Redesigning a minibinder against a bacterial peptidase A2 domain-containing protein

Target, a peptidase A2 domain-containing protein: MTDSLISNKPYEKKSGVACFAPYVSVIISALSGSSQEKALFDARIDTGADITCIPKIYANKLGPLIIGNPLTVRGHDGKITRVWTYRMNIAIMGYPNSDRLKTYHPERGVLLTDSNMGLIGMDIIGECSRLSFDSVLKEFFIEC

Starting minibinder: MSFFYDEKTGIFFFIEEDGDKVKAYILYDNKFYVVEIDPDREVIISAEDGKLRVRYVDGEEIEL

Structure prediction before any mutation:
């Protein structure tokens, strides 16, 4: 059942980021089947993120999005707030086979962020059968 | 507070809680709208034929 999506992909050092990190190329689109609008960007694999976060600069290009149910988030000050989620398709581009796409429809939607850095969180990674980080080679693997 | 700009339609909106109510504050075509939304329902804010539309995914449309 496992299928290699990412094999031996080197970490990258993005501008404005201090360290090499595992990035995947992603294509996002609205859920409406009639939309042709897409955005392509690199997002960081982040096992510490519960929910995938998409930069607004890319989400803004898709046309109308379904505004999903809000999430309740407790801040470090203990204050409970609602954050809104947005439904979208997220396709992860394979490596080294960039013609391969694996498309996800996060069940609870995604968060939008003012940051330029997108995060692929456990809501997507948790559907993969294996995620491996090689600290010596600075490479990573994703099997689905 | 959640801000969103839809480049394809020119709609700018943010959603804010006001006590027990949730409101979308929408700027479109130099007009400003305040619309109460049900946070338990999925909603789409769009423009069709140059007119702002706010509707729930289940098909109910909110009158503006």
């Amino acid at each position: 059942m496992t299928d290699s999506l990412i094999s031996n992909k080197p970490y990258e050092k993005k501008s404005g980021v201090a360290c090499f990190a595992p990035y995947v190329s992603v294509i996002i689109s609205a859920l409406s089947g009639s939309s042709q609008e897409k955005a392509l960007f690199d997002a960081r694999i982040d096992t510490g993120a519960d929910i995938t976060c998409i930069p607004k600069i890319y989400a803004n290009k898709l046309g109308p999005l379904i505004i999903g149910n809000p999430l309740t988030v407790r801040g470090h000050d203990g204050k409970i707030t609602r954050v809104w989620t947005y439904r979208m398709n997220i396709a992860i581009m394979g490596y080294p086979n960039s013609d391969r796409l694996k498309t996800y429809h996060p069940e609870r939607g995604v968060l939008l962020t003012d940051s330029n850095m997108g995060l692929i969180g456990m809501d997507i990674i948790g559907e993969c059968s294996r995620l491996s980080f090689d600290s010596v080679l600075k490479e990573f693997f994703i099997e689905c | 507070m959640s801000f969103f700009y839809d480049e394809k339609t020119g709609i700018f909106f943010f959603i804010e809680e006001d006590g027990d109510k949730v409101k979308a504050y929408i700027l479109y075509d130099n007009k400003f709208y305040v619309v109460e939304i049900d946070p338990d329902r999925e909603v789409i804010i769009s423009a069709e034929d140059g007119k702002l539309r706010v509707r729930y995914v289940d098909g109910e449309e909110i009158e503006l």

Binding was never measured, and every structure and outcome described here is a computed prediction.

1. My read on S46D was probably no real difference in predicted affinity. Serine and aspartate both rested against target Pro64, and the added charge found no new partner. The starting design remained the incumbent, the best so far and the basis for the next variant.

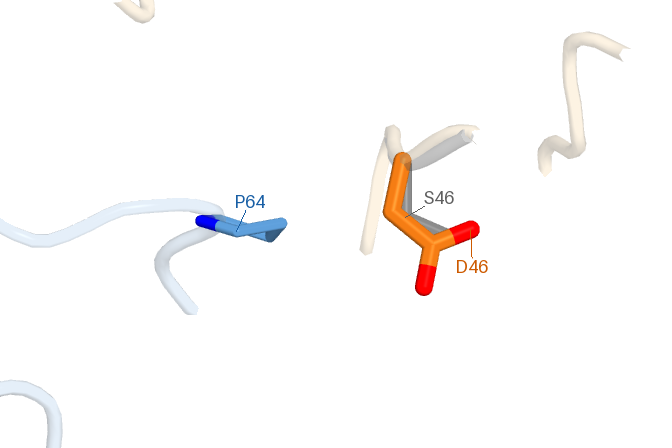
S46D beside target Pro64, with the old side chain gray, the new one orange and the target blue. Dashes in these pictures mark polar contacts in a single prediction; the discussion ignores those that don't recur across predictions.

2. The call for F13Y was that predicted binding went up. Either ring lay against target Ile67, while binder Phe4 and Glu42 picked up packing against target Asn60 and Arg87, respectively. The hydroxyl had no evident partner, so the benefit may have come from a small change in seating. This variant became the incumbent.

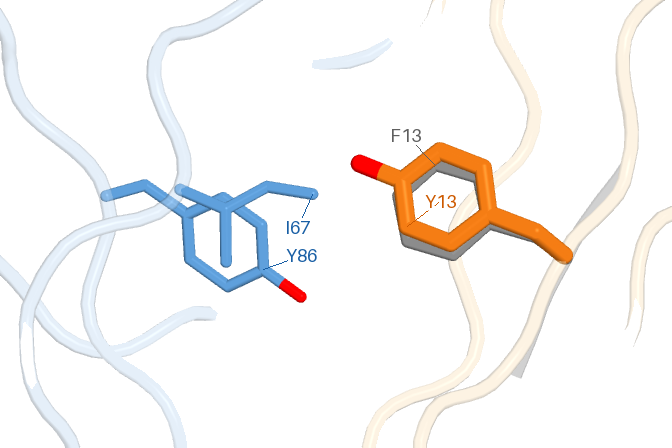
F13Y with target Ile67 and Tyr86.

3. Carrying E7P, E17R and N30D, the binder had a far weaker predicted interaction than the incumbent and could not be placed reliably. Binder Glu7 had made a backbone hydrogen bond with target Asn60 and a salt bridge with Lys61, and binder Glu17 had paired with target Arg82. Proline lacks an amide hydrogen, and arginine could repel Arg82, so either was a plausible cause. Binder Asn30 had no steady contact.

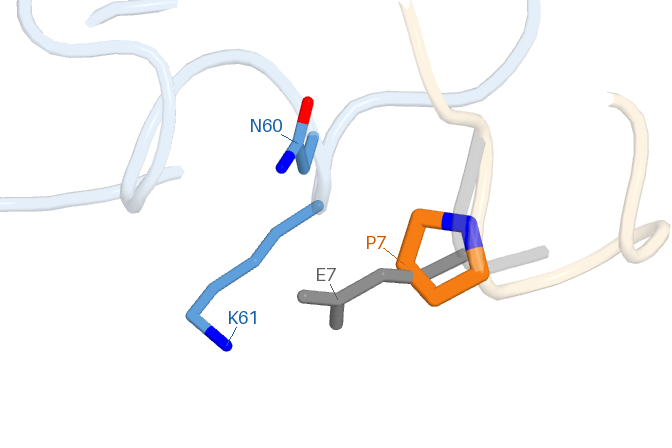
E7P overlaid on the earlier pose, with target Asn60 and Lys61.

4. The Y5L, Y13L, E17D variant was predicted to bind far worse, with no dependable docking. Binder Tyr5 had only grazed target Asn60, but binder Tyr13 had covered target Ile67, and a shorter acid at position 17 might not reach target Arg82. Their shares of the loss could not be separated.

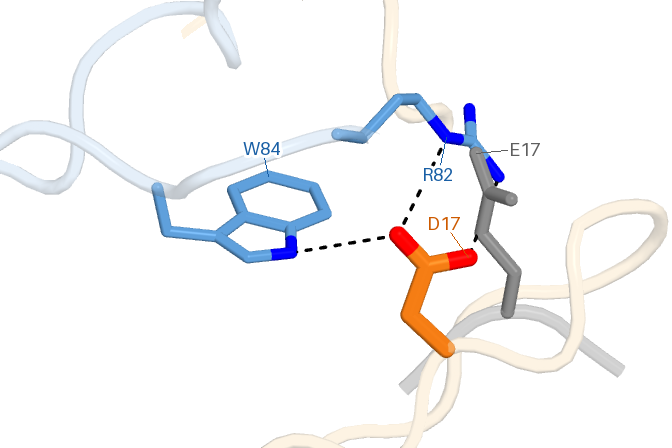
E17D with target Arg82 and Trp84.

5. I read M1P, D29K and V43L as a probable gain in predicted affinity, and all three were carried forward. Only binder position 43 held steady contact, with leucine keeping valine's packing and backbone hydrogen bond to target Ile67. The larger aliphatic group may have fitted better, although the gain could not be assigned to one replacement.

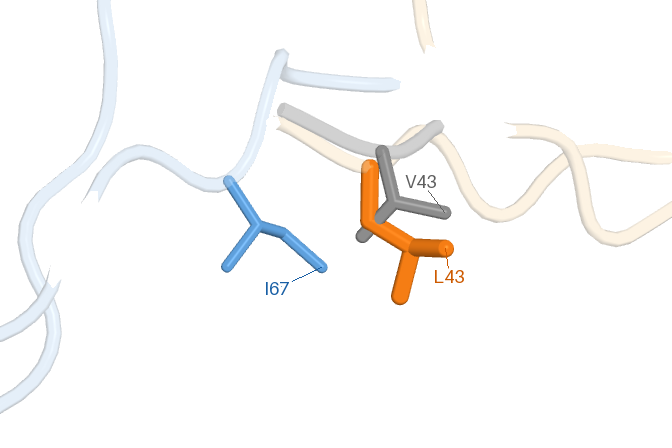
V43L with target Ile67.

6. For F14K, the call was stronger predicted binding, and Lys14 joined the incumbent. Neither side chain had a steady partner on the target. Nearby, target Lys56 lost a hydrogen bond to the backbone of binder Phe3 and gained packing from binder Phe4, an exchange that did not obviously explain the improvement.

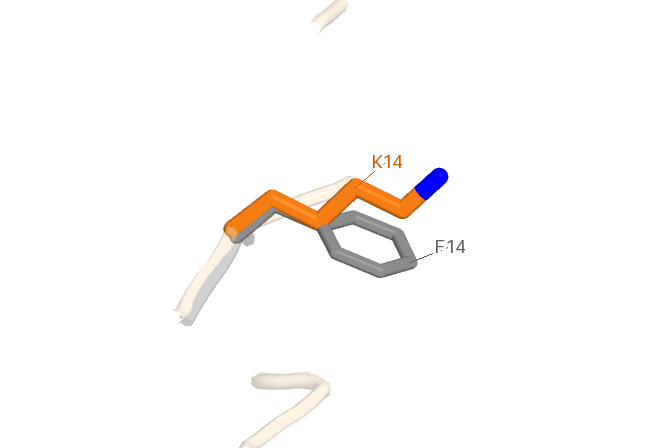
F14K, with no target residue near enough to draw.

7. With E7P alone, the modelled interaction was far weaker than the incumbent's, and the binder's placement became uncertain. Proline removed the charge that had paired with target Lys61 and probably disrupted the backbone hydrogen bond to target Asn60. It may therefore have been enough to account for variant 3.

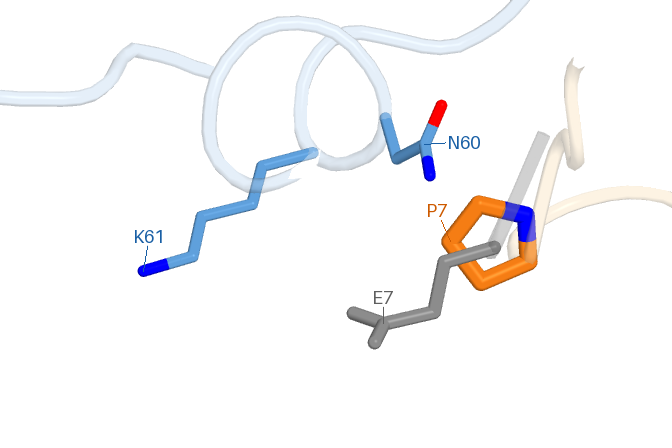
E7P with target Asn60 and Lys61.

8. The D6S, K8R, P39F variant bound worse in the prediction. Binder Ser6 lost aspartate's packing against target Gly63, and binder Arg8 traded the salt bridge with target Glu37 for a hydrogen bond to the backbone of Lys61. Binder Phe39 kept target Pro70 and also reached Arg82. I suspected the rearrangement around positions 6 and 8, but no replacement was isolated.

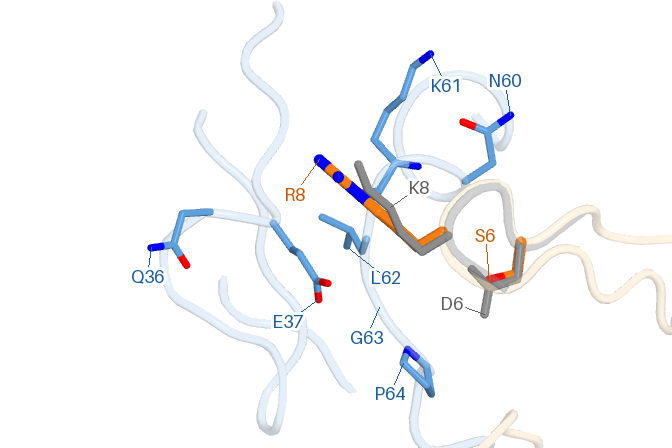
K8R and D6S with target residues including Glu37, Asn60, Lys61 and Gly63.

9. My read on F4Y was a probable loss in predicted affinity. Binder Phe4 had nestled among target Lys56, Ala59, Asn60, Leu65 and Leu112. Tyrosine added hydrogen bonds to the backbone of Ala59 and Asn60 but left Leu65. Those bonds may not have repaid the cost of bringing a hydroxyl into a partly hydrophobic site.

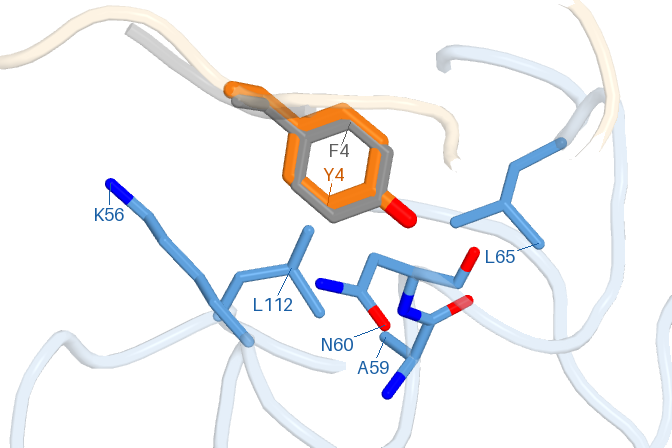
F4Y among target Lys56, Ala59, Asn60, Leu65 and Leu112.

10. The call for F4V, E7K and R41Y was that predicted binding fell sharply, leaving no trustworthy bound arrangement. Valine may have underfilled the site of binder Phe4, and binder Lys7 would have faced a like charge in target Lys61. Binder Arg41 had only brushed target Ile67 and Asn69, although any of the three could have contributed.

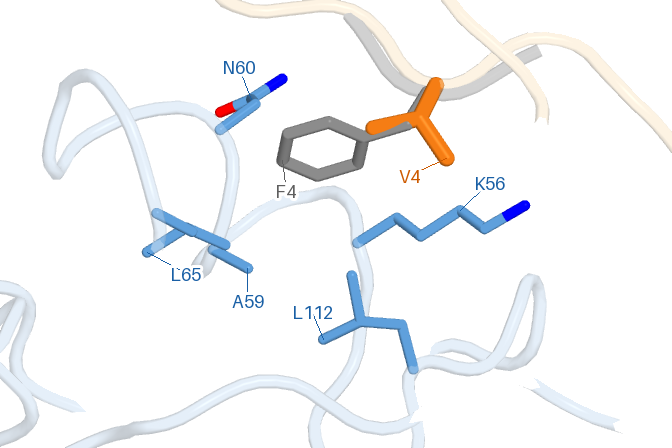
F4V overlaid on the earlier pose, with target Lys56, Ala59, Asn60, Leu65 and Leu112.

11. Carrying Y13P, the binder was predicted to interact far more weakly than the incumbent and had no well-defined placement. Proline removed the ring lying on target Ile67 and, being poorly suited to a β-strand, probably also disturbed the binder's sheet.

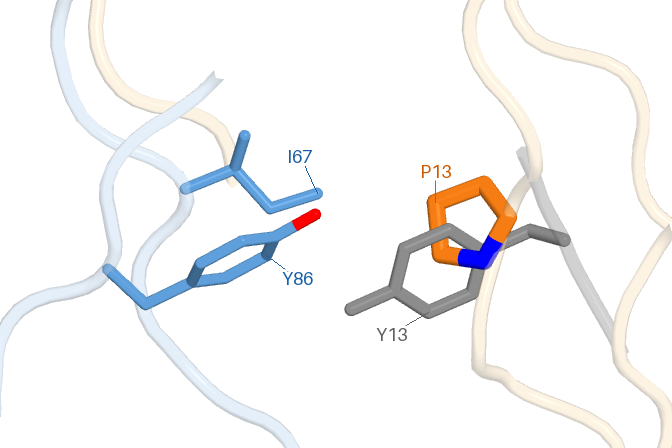
Y13P overlaid on the earlier pose, with target Ile67 and Tyr86.

12. The K8M variant was expected to bind about equally well and was not kept. Methionine stayed against target Glu37 and Gly63 but gave up the Glu37 salt bridge and the Lys61 contact, while binder Glu7 gained a hydrogen bond to target Asn60. The charge at position 8 thus seemed dispensable.

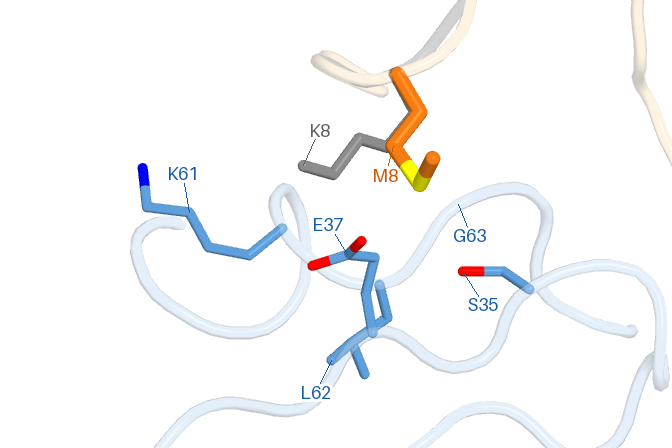
K8M with target Ser35, Glu37, Lys61, Leu62 and Gly63.

13. I read L43W as a large loss in predicted affinity. Tryptophan retained the backbone bond and packing with target Ile67, but its neighbours' contacts shifted. Binder Ile44 moved from target Ile66 to Pro64 and Leu65, binder Glu42 left target Gly68, and binder Phe4 left target Leu65. The bulky indole probably forced the paired strands into a poorer fit.

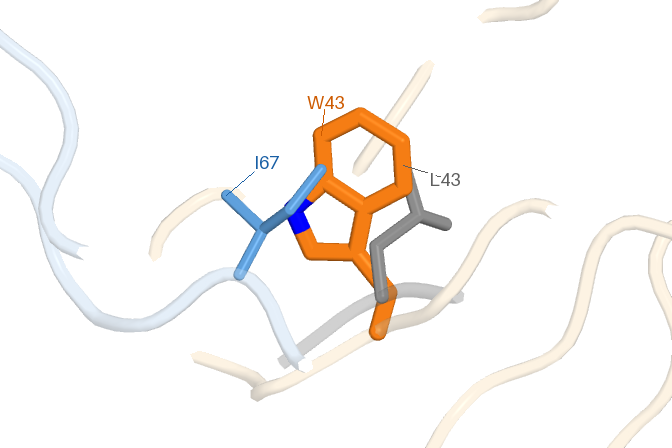
L43W with target Ile67.

14. For D40Q, predicted binding was flat, and the incumbent stood. Both side chains merely skimmed target Asn69, which suggested that charge and length mattered little at this loop position.

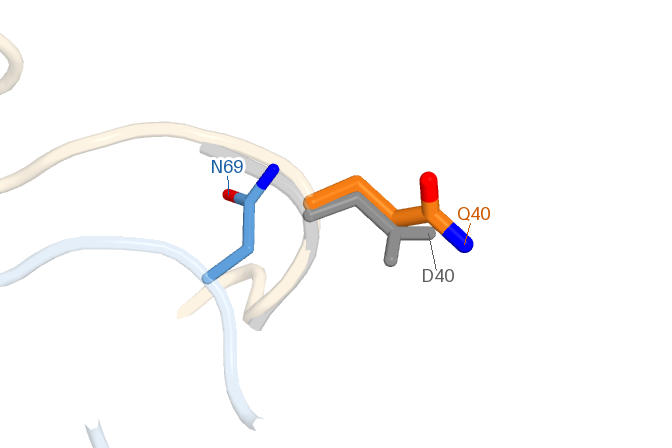
D40Q with target Asn69.

15. With E42W, the modelled interaction roughly matched the incumbent's, so glutamate stayed. Tryptophan gave up the salt bridge to target Arg87 and spread over target Ile66 through Asn69, Arg87 and Arg108. Binder Pro39 and Leu43 lost their packing on target Pro70 and Ile67, respectively, so the broader coverage may simply have offset the losses.

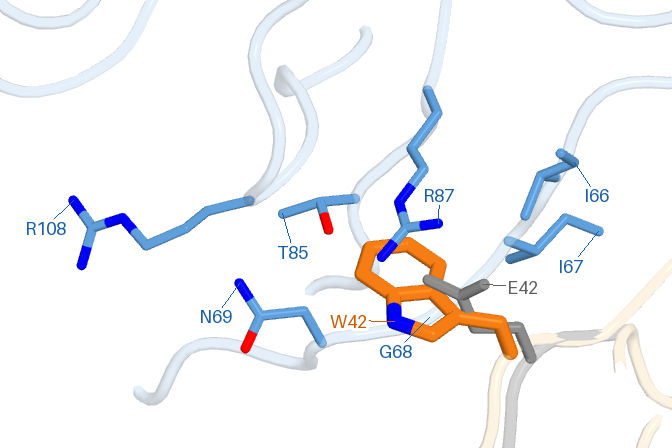
E42W with target residues including Ile66 through Asn69, Arg87 and Arg108.

16. The E42K variant was predicted to bind far worse and could not be docked with confidence. Since tryptophan had managed without the salt bridge, the likelier cause was a positive charge next to target Arg87, with no broad ring to compensate.

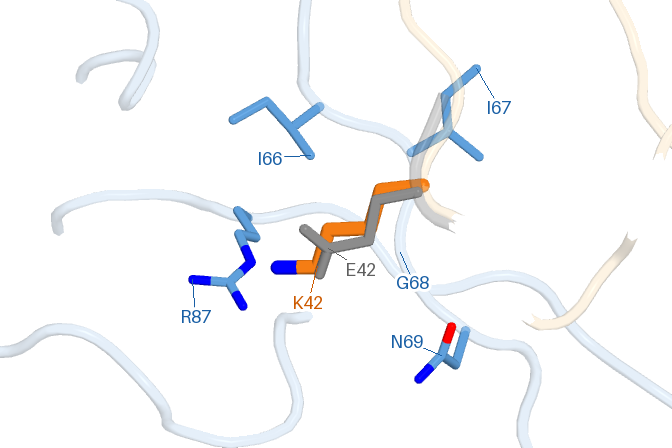
E42K overlaid on the earlier pose, with target Ile66 through Asn69 and Arg87.

17. My read on F4I was probably no real change in predicted affinity, and phenylalanine was retained. Isoleucine kept target Lys56 and Leu112, lost Ala59, Asn60 and Leu65, and reached Tyr86. New backbone hydrogen bonds from binder Ser2 to target Lys56 and from binder Tyr5 to target Asn60 may have compensated. An aromatic ring was apparently not required.

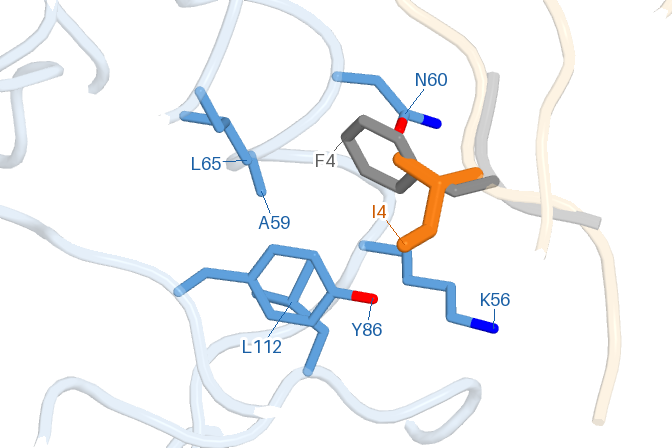
F4I among target Lys56, Ala59, Asn60, Leu65, Tyr86 and Leu112.

18. The call for Y5T was that predicted binding dropped steeply. Tyrosine had hardly touched target Asn60, whereas threonine made a backbone hydrogen bond to it, and binder Phe4 lost target Lys56. These contacts did not explain so large a fall; the tyrosine may have supported the binder's own fold.

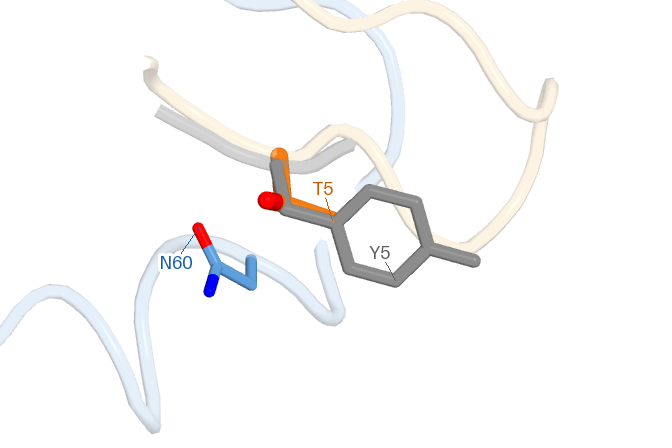
Y5T with target Asn60.

19. Carrying D40S, the binder about matched the incumbent in predicted binding, and the replacement was not kept. The backbones of binder Ser40 and Pro39 both gained hydrogen bonds to target Asn69, perhaps merely replacing bonds to water. As with glutamine, the position seemed tolerant.

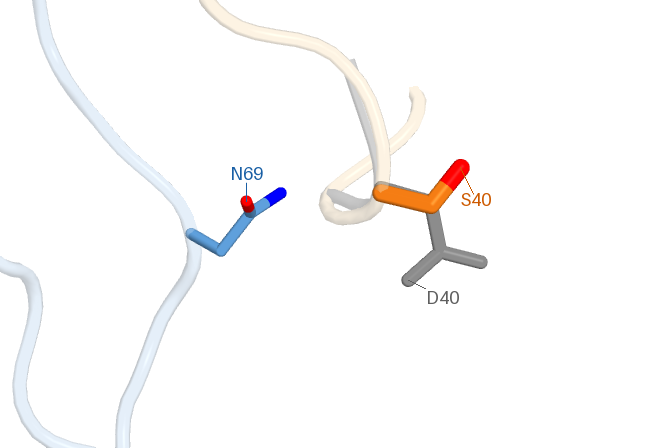
D40S with target Asn69.

The best design was variant 6, which carried M1P, F13Y, F14K, D29K and V43L. It had a confidently modelled interface and was predicted to bind far better than the starting design.

Final sequence: PSFFYDEKTGIFYKIEEDGDKVKAYILYKNKFYVVEIDPDRELIISAEDGKLRVRYVDGEEIEL

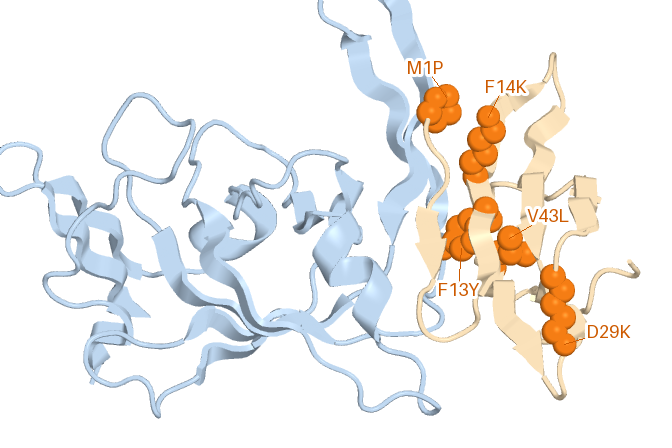
The final complex, with the target pale blue, the binder pale orange and the side chains that differ from the start as orange spheres.

The predictions favored a binder that paired its backbone with target Ile67 through position 43 and covered the surrounding hydrophobic surface. Binder Tyr13, Ile15, Leu43 and Ile45 gathered on target Ile67, binder Ile44 and Val57 on target Ile66, and binder Ile15 and Val22 on target Trp84. Tyrosine was preferred at position 13, and a medium aliphatic side chain at 43. A second patch, around target Leu112, favored a sizeable nonpolar residue at binder position 4, with phenylalanine and isoleucine about equal.

Around these patches, binder Glu7, Glu17 and Glu42 met target Lys61, Arg82 and Arg87, respectively, and Glu7 also bonded to the backbone of target Asn60. Tryptophan could substitute at 42, and position 17 was never changed alone. The predictions also favored binder Tyr5 and Lys14 despite their scant contact, while positions 8, 40 and 46 tolerated the single replacements tried. They argued against proline at 7 or 13, tyrosine at 4, threonine at 5, lysine at 42 and tryptophan's bulk at 43.